Editing a minibinder against a DUF3850 domain-containing protein

Target, a DUF3850 domain-containing protein: MTKSTITREPITHDLKIYPDFFSAVCTGVKRAELRKNDRDYLVGDTLHLMETPRGSCHRTGEYINVTITHIADVGEWMPGYVLLSVEIQELRKAAMDSEPPHVHAQQLRESAK

Starting minibinder, 88 residues: QRRRLVLTMNIGGKYYRYDPERRELVEVDRSTFSRAEIYSAIEREIEEMVEIAAAERPGLSPEEIARKVLRIYAENLRYVDERLRARQ

Computed backbone of the complex, before any changes:
């Protein structure tokens, strides 16, 4: 009668990322994200990284989706943080109904939250 | 295919390169760096990790903190690189 186990479906985390970090992720050079562990990250989740200039409350409109492939618990030295390994997802959109997000290889950002 | 990163760091005005084989920082001349090899975004992320770790361990020298942080970061990247190679 009682249900046994409830597994969590992968979710998407909306995060801001500075332009220079954004560019590095987009090129594949930056494959890790240091984040506060305040969002229940799990392997298989998506990070929706929204490019946001430093000192601005306004996003550029550019974004990239990455999948969490590994979570390093760095709490012994950095309490409350995790180091997330990420892999770029495919960025395809339907060609007829939208224009792909524009990626800028300029300034990078610091994790704010 | 992703390339292996060269992890570098500025600590107290001196420049270091992480030697993954020895798992130690090796002091280097700034002139040995190219901007492409430094990847400023990675450097800033590692500097943030160092600041956080130093706040938790104020009795350790900056060099000791940076060595530990670089080891953590390098081990994470090694895991990712091994996973990518296994998929090729």
């Amino acid at each position: 009668m009682t249900k046994s186990t409830i597994t969590r479906e992968p979710i998407t985390h909306d995060l801001k990322i500075y332009p220079d970090f954004f560019s590095a992720v987009c090129t594949g050079v930056k494959r890790a994200e240091l984040r506060k562990n305040d969002r229940d990250y799990l392997v298989g989740d998506t990070l929706h990284l929204m490019e946001t200039p430093r000192g601005s409350c306004h996003r550029t409109g550019e974004y990239i989706n990455v999948t969490i492939t590994h979570i390093a618990d760095v709490g012994e030295w950095m309490p409350g943080y995790v180091l997330l390994s990420v892999e770029i997802q495919e960025l395809r959109k339907a060609a007829m109904d939208s224009e792909p997000p524009h990626v800028h290889a300029q300034q990078l950002r610091e994790s704010a939250k | 295919q992703r390339r292996r990163l060269v992890l570098t760091m500025n600590i107290g005005g001196k420049y270091y390169r992480y030697d993954p084989e020895r798992r130690e920082l090796v002091e280097v001349d700034r002139s040995t760096f190219s901007r492409a090899e430094i990847y400023s975004a990675i450097e800033r992320e590692i500097e943030e990790m160092v600041e956080i770790a130093a706040a938790e361990r104020p009795g350790l020298s900056p060099e000791e903190i940076a060595r530990k942080v670089l080891r953590i970061y390098a081990e994470n990247l090694r895991y990712v690189d091994e996973r990518l190679r296994a998929r090729q």

The target site runs from a helix bearing Asp20 and Phe21, past the basic Lys30 and Arg31, across strands carrying Leu34, Thr69, His70, Leu83, Ser85 and Glu87, to a loop with Glu76, Trp77 and Met78. Every structure and binding outcome here is computed, not measured. Each design edits the best binder so far, called the incumbent. The first incumbent is the starting sequence, which has no reliable placement on the target.

Q: R2K/Y39M changes two binder loop residues with no known contacts. What happens to predicted affinity?

A: Predicted affinity falls. Neither version has a dependable pose, so contacts cannot say why.

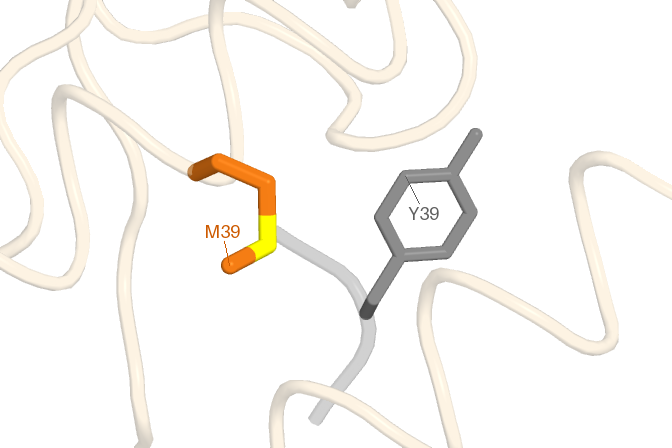
Y39M, with no target residue near enough to draw; close-ups show old side chains in gray, new ones in orange and target residues in blue. Throughout, dashed lines are the polar contacts of just the one model drawn; a bond that most other predictions lack is treated as absent in the text.

Q: R3M/R44F/I52V/Y73N alters a loop, helix 1 (twice) and helix 2 of the unplaced binder. Would I regret ordering it?

A: Probably; predicted binding gets worse. The binder is still unplaced, and no single edit can be blamed.

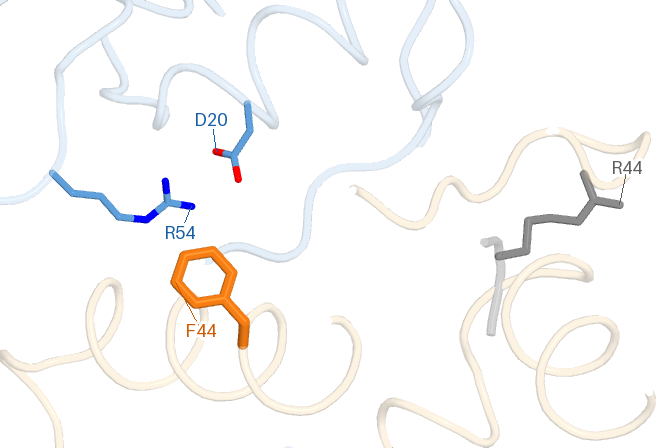
R44F, with target Asp20 and Arg54.

Q: A41V/E56R adds bulk and reverses a charge in helix 1, where contacts are undefined. Is predicted binding tighter or looser?

A: Looser, by prediction, again with no interface to interpret. The starting sequence remains the incumbent.

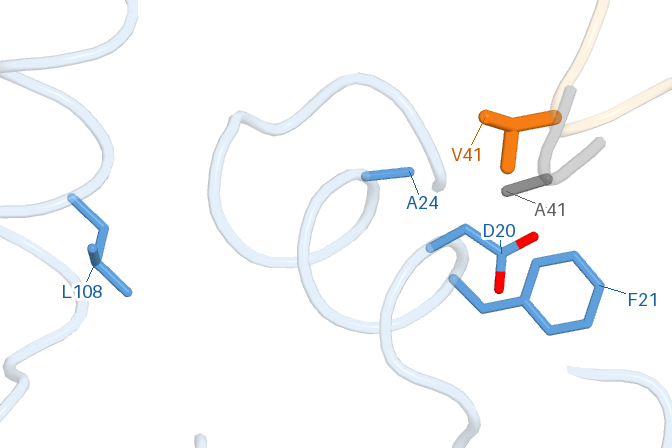
A41V, with target Asp20, Phe21 and Ala24.

Q: N76A/R83Y replaces two polar helix 2 residues that have no established partners. Is the prediction better, worse or a tie?

A: Better, and this design becomes the incumbent. A defined pose appears: binder Ala76 sits against target Leu83 and makes a backbone hydrogen bond to target Ser85, while binder Tyr83 rests on target Thr69. A small methyl group may let the helix approach the strands while the ring supplies a broad packing surface, but the two effects cannot be separated.

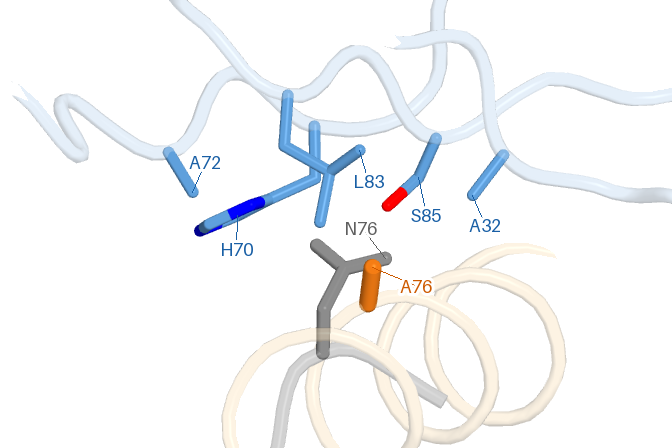
N76A, with target Ala32, His70, Leu83 and Ser85.

Q: In L5I/N10L/E45D/R57H, the first two positions have no stable contact. Binder Glu45, in helix 1, forms a salt bridge to target Lys30 and both packing and a hydrogen bond with target Leu34. Binder loop residue Arg57 pairs with target Glu76 and lies against Trp77. Would you keep this design or drop it?

A: Drop it; predicted binding suffers. The pose shifts, and binder Asp45 retains its salt bridge and meets target Phe21, but loses target Leu34, as does binder Met49. Binder His57 keeps its partners without the salt bridge. Aspartate may be too short to reach the target's Leu34 backbone, though the other edits could contribute.

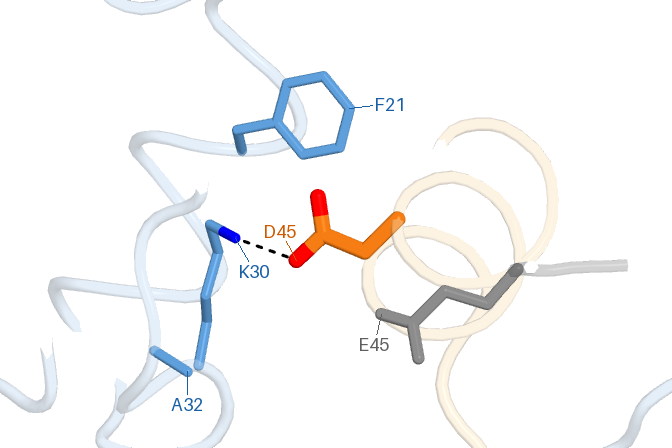
E45D, with target Phe21, Lys30 and Ala32.

Q: Q1T/R4K/R57I/Y83S changes two free N-terminal positions, binder Arg57 beside target Glu76 and Trp77, and binder Tyr83 on target Thr69. How does predicted affinity respond?

A: It is predicted to fall sharply, and the defined pose disappears. Isoleucine cannot form side-chain hydrogen bonds or salt bridges, and serine lacks tyrosine's packing surface; either loss could matter.

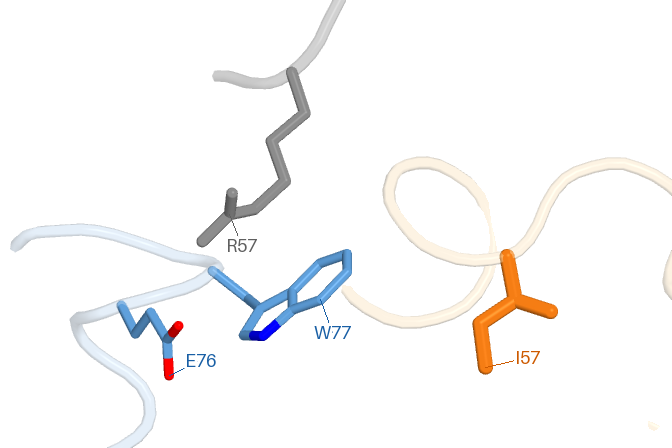
R57I, with target Glu76 and Trp77.

Q: L5V/A53V shortens a loop residue with no lasting contact and enlarges binder Ala53, which meets target Trp77 from helix 1. Is this an order I'd regret?

A: Probably; modelled binding gets much worse, with no reliable pose. Branched valine is less suited to helices than alanine and may crowd the tryptophan, although that edit is not tested alone.

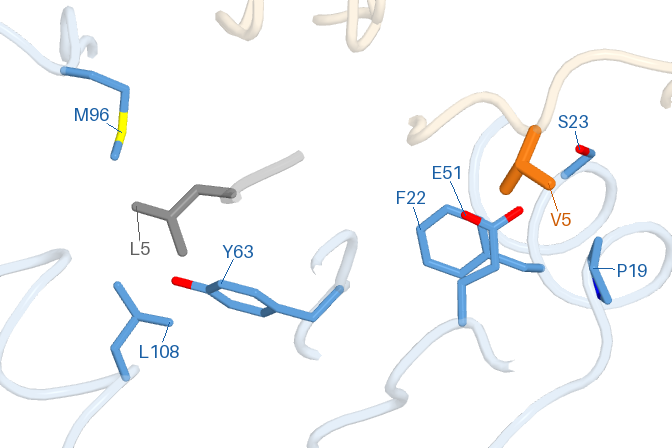
L5V, with target Pro19, Phe22, Ser23 and Tyr63.

Q: A41N/L77E replaces binder Ala41, against target Asp20 and Phe21, and helix 2's Leu77, against target Arg31. Should we expect tighter or looser binding?

A: Far looser in the prediction, with no settled placement. Glutamate might seem a natural partner for arginine, but arginine also has a hydrocarbon stem to pack against. Both edits put polar groups where nonpolar contact may be needed.

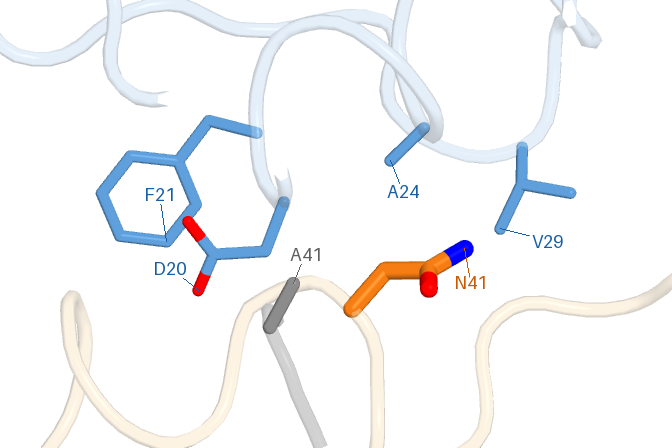
A41N, with target Asp20, Phe21, Ala24 and Val29.

Q: I52L/L84A reshapes binder Ile52, which touches target Met78 and Tyr81, and trims helix 2's Leu84, which touches target Glu87. Which tag fits the prediction: better, worse or tie?

A: Worse, by a wide margin, and the pose is lost. Alanine may leave a gap beside target Glu87, but this comparison alone cannot separate the edits.

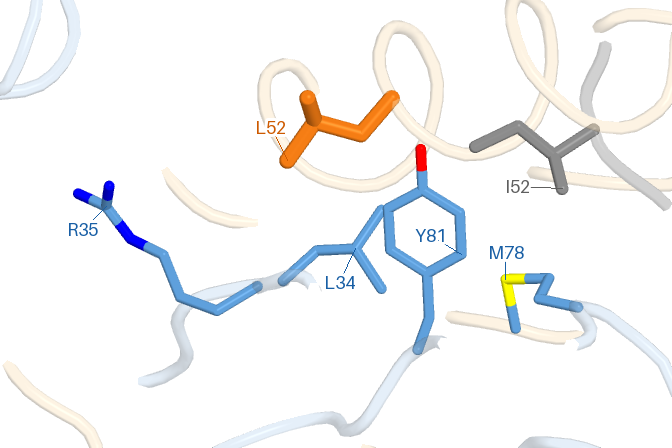
I52L, with target Leu34, Met78 and Tyr81.

Q: F33Y/A76G changes a loop residue with no steady partner and removes the methyl of binder Ala76, next to target Leu83 and Ser85. Keep or drop?

A: Drop it; computed binding suffers badly and no clear pose remains. Glycine probably costs both packing and helix stability. Since designs with asparagine here also lack a pose, this position seems to suit something small and nonpolar.

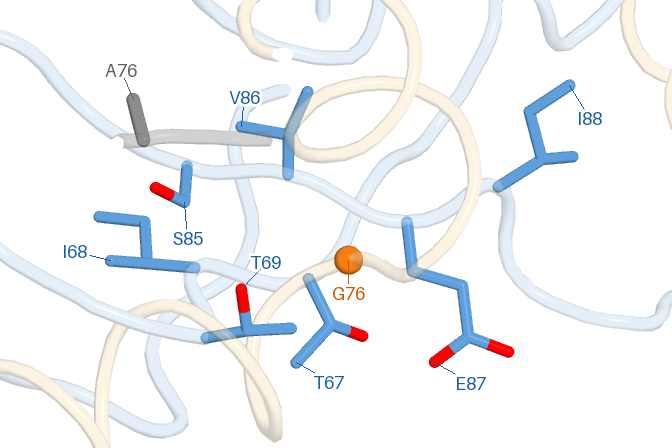
A76G, with target Thr69, Ser85, Val86 and Glu87.

Q: Consider Y39N/I52L/R57H/V80A. Binder Tyr39 has no stable contact, Ile52 meets target Met78 and Tyr81, Arg57 engages target Glu76 and Trp77, and helix 2's Val80 touches target Arg31 and Ser85. What happens to modelled affinity?

A: Modelled affinity rises greatly, and all four edits enter the incumbent. In a shifted pose, binder Asn39 grazes target Ala24 and Val29, binder Leu52 keeps the same partners, and binder His57 holds the target's Glu76 backbone and Trp77 without a salt bridge. Binder Ala80 touches only target Arg31. Elsewhere, binder Ile72 gains target Trp77, while binder Glu45 loses its packing against target Lys30.

The smaller residue at 80 may let helix 2 settle better, though no edit is isolated. I52L and R57H also occur in earlier losing designs, which casts suspicion on their companions there.

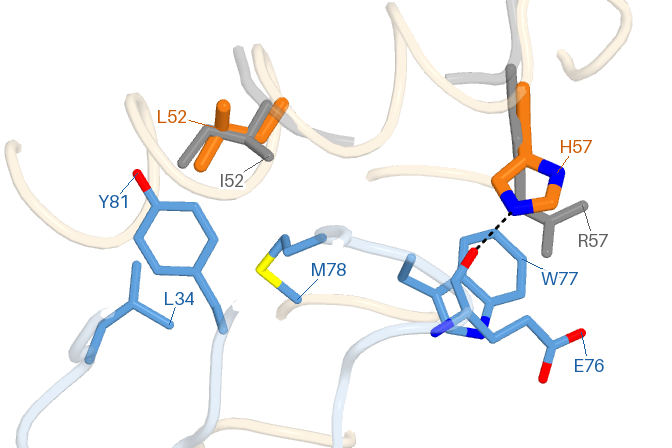
I52L/R57H, with target Leu34, Glu76, Trp77, Met78 and Tyr81.

Q: L5V/R71E shortens binder Leu5, now just brushing target Val29, and reverses a helix 2 charge with no regular target partner. Would I regret ordering it?

A: No, it improves predicted binding, and both edits carry forward. Neither position gains a contact. Instead, binder Arg3 adds packing against target Gly28 and a backbone hydrogen bond to target Arg31, and binder Asn39 takes over from Ile42 against target Val29. The benefit appears indirect, perhaps through a better-seated N-terminal loop.

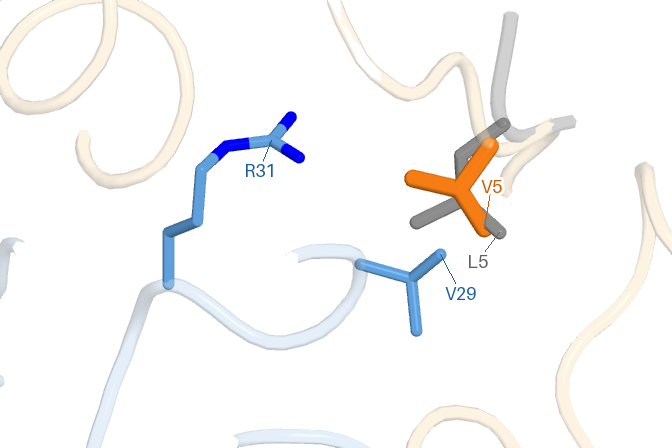
L5V, with target Val29 and Arg31.

Q: R3N/A41M/L60F/Y79G changes binder Arg3, along the target's Thr27 to Arg31 stretch; Ala41, on target Phe21; loop residue Leu60, on target Trp77; and helix 2's Tyr79, on target His70. Is modelled binding tighter or looser?

A: Much looser, as modelled. Binder Asn3 and Met41 lose their hold, and Gly79 scarcely reaches target His70, though binder Phe60 stays on target Trp77. New packing elsewhere apparently cannot offset the lost hydrogen bonds and close fit.

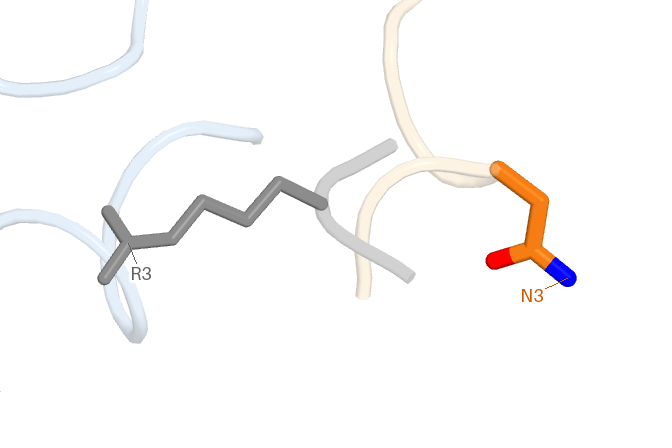
R3N, with no target residue near enough to draw.

Q: L77K/Y79D puts charges on helix 2 where binder Leu77 meets target Arg31 and binder Tyr79 meets target His70. Better, worse or a tie in the prediction?

A: Far worse. The binder adopts a different pose, its Lys77 only brushing target Glu76 and its Asp79 holding no partner. Target Arg31 may repel lysine, but designs with either charge at binder position 77 fare badly, so lost nonpolar packing is a likelier common cause.

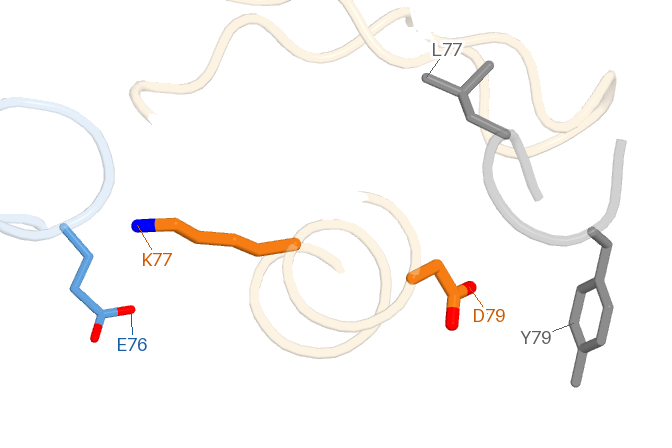
L77K/Y79D, with target Glu76.

Q: I42V/A53V shrinks binder Ile42, against target Lys30, and enlarges binder Ala53, against target Trp77. Would you keep these helix 1 edits or drop them?

A: Drop them; predicted binding suffers. Binder Val42 retains its partner and Val53 even adds target Met78, so contacts do not explain the decline. Both designs containing A53V lose, which suggests that alanine fits this helix position better.

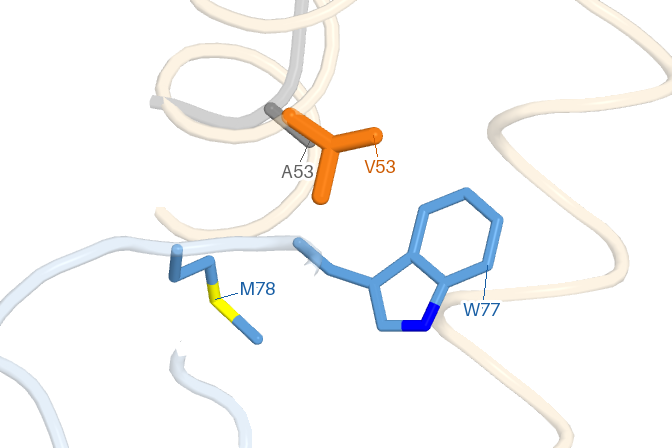
A53V, with target Trp77 and Met78.

Q: E37G/I46L alters a loop residue and a helix 1 residue, neither in sustained contact with the target. What happens to computed affinity?

A: Computed affinity holds about steady, and the incumbent stays. The replacements make no lasting contacts either, which probably explains the tolerance.

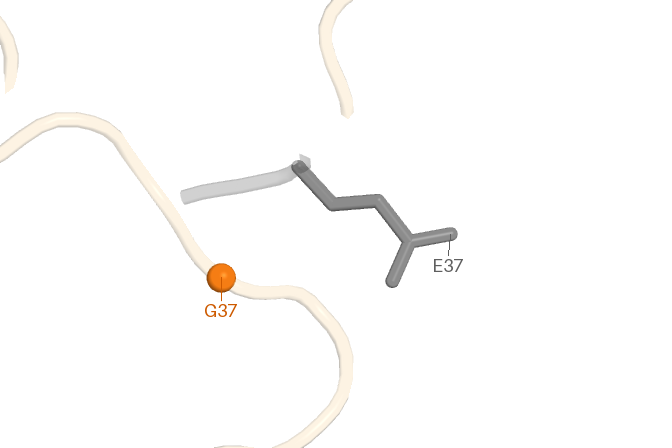
E37G, with no target residue near enough to draw.

Q: E56N/I72L changes binder Glu56, on target Pro79, and helix 2's Ile72, on target Trp77. Would I be sorry to order it?

A: Not really; predicted binding is essentially unchanged, and the edits are not adopted. Both contacts survive. Binder Leu72 adds target Val74 while binder Arg3 loses its backbone hydrogen bond to target Arg31, changes that may offset each other.

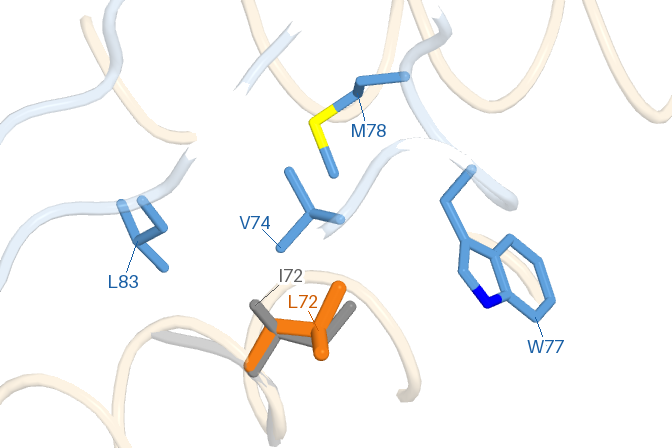
I72L, with target Val74, Trp77, Met78 and Leu83.

Q: K14R/Y16F changes two residues in the binder's second strand that have no stable target partner. Is computed binding tighter or looser?

A: Neither, really; the prediction hardly moves and the incumbent stands. Both edits are conservative and stay outside the interface, so presumably little changes for the target.

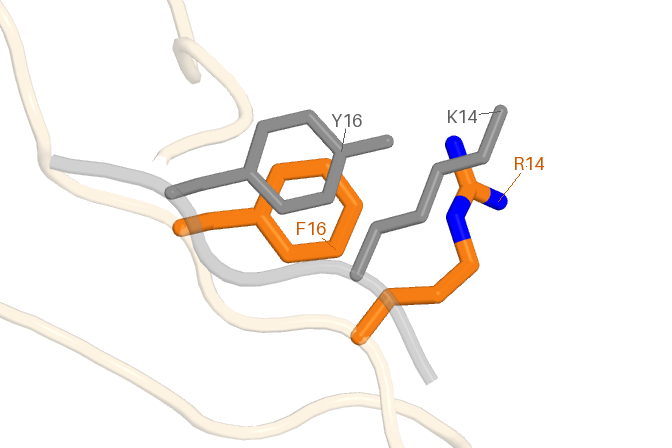
K14R/Y16F, with no target residue near enough to draw.

Q: N10L/A36S/R44K/A80I changes two noncontacting positions, binder Arg44, which forms a salt bridge with target Asp20, and binder Ala80, against target Arg31. Would you tag the prediction better, worse or tie?

A: Worse, so the incumbent stays. Binder Lys44 keeps the salt bridge and adds target Phe21, and binder Ile80 adds target Ser85. However, target Arg31 loses its salt bridge with binder Asp81 and its backbone hydrogen bond with binder Arg3. Bulk at 80 may disturb that network, consistent with the earlier gain when valine gives way to alanine, though neither edit occurs alone.

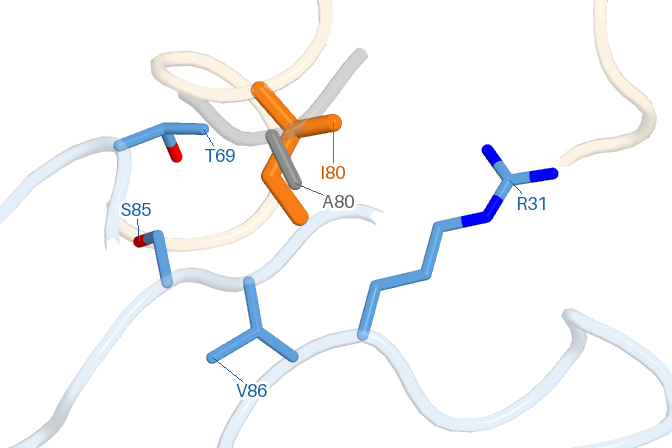
A80I, with target Arg31, Thr69, Ser85 and Val86.

The best design overall carries L5V/Y39N/I52L/R57H/R71E/N76A/V80A/R83Y. It has a confidently modelled interface and is predicted to bind far better than the start.

Its sequence is: QRRRVVLTMNIGGKYYRYDPERRELVEVDRSTFSRAEINSAIEREIEEMVELAAAEHPGLSPEEIARKVLEIYAEALRYADEYLRARQ

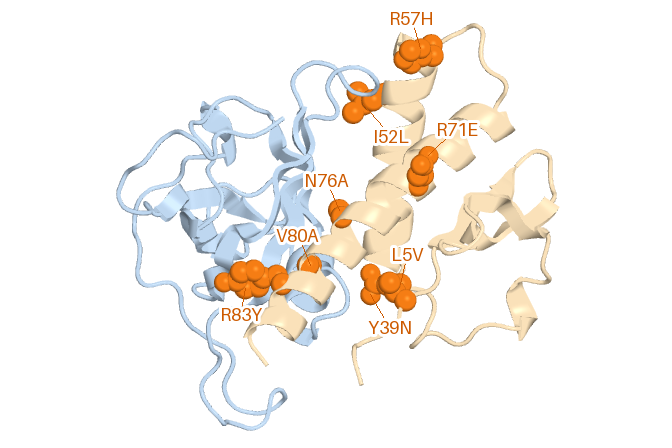
The whole final complex, with the target pale blue, the binder pale orange and side chains that differ from the start as orange spheres.

The predictions favor two binder helices that combine small residues with larger packing groups, though individual preferences are inferred from grouped edits. On helix 2, they favor alanine at 76 against target Leu83 and Ser85, alanine at 80 and leucine at 77 against target Arg31, tyrosines at 79 and 83 over target His70 and Thr69, and leucine at 84 beside target Glu87. On helix 1, they favor alanine at 41 and 53, facing target Phe21 and Trp77, with larger nonpolar residues at 49 and 52 around target Met78. Binder His57, Leu60, Lys68 and Ile72 also surround target Trp77.

The favored polar contacts pair binder Arg44, Glu45 and Asp81 with target Asp20, Lys30 and Arg31, respectively, while binder Arg3 hydrogen-bonds to target Thr27 and Arg31. A salt bridge to target Glu76 appears dispensable. The predictions argue against extra bulk at binder positions 41, 53 and 80, charge at 77, glycine at 76, and shorter side chains at 3, 45, 79, 83 and 84.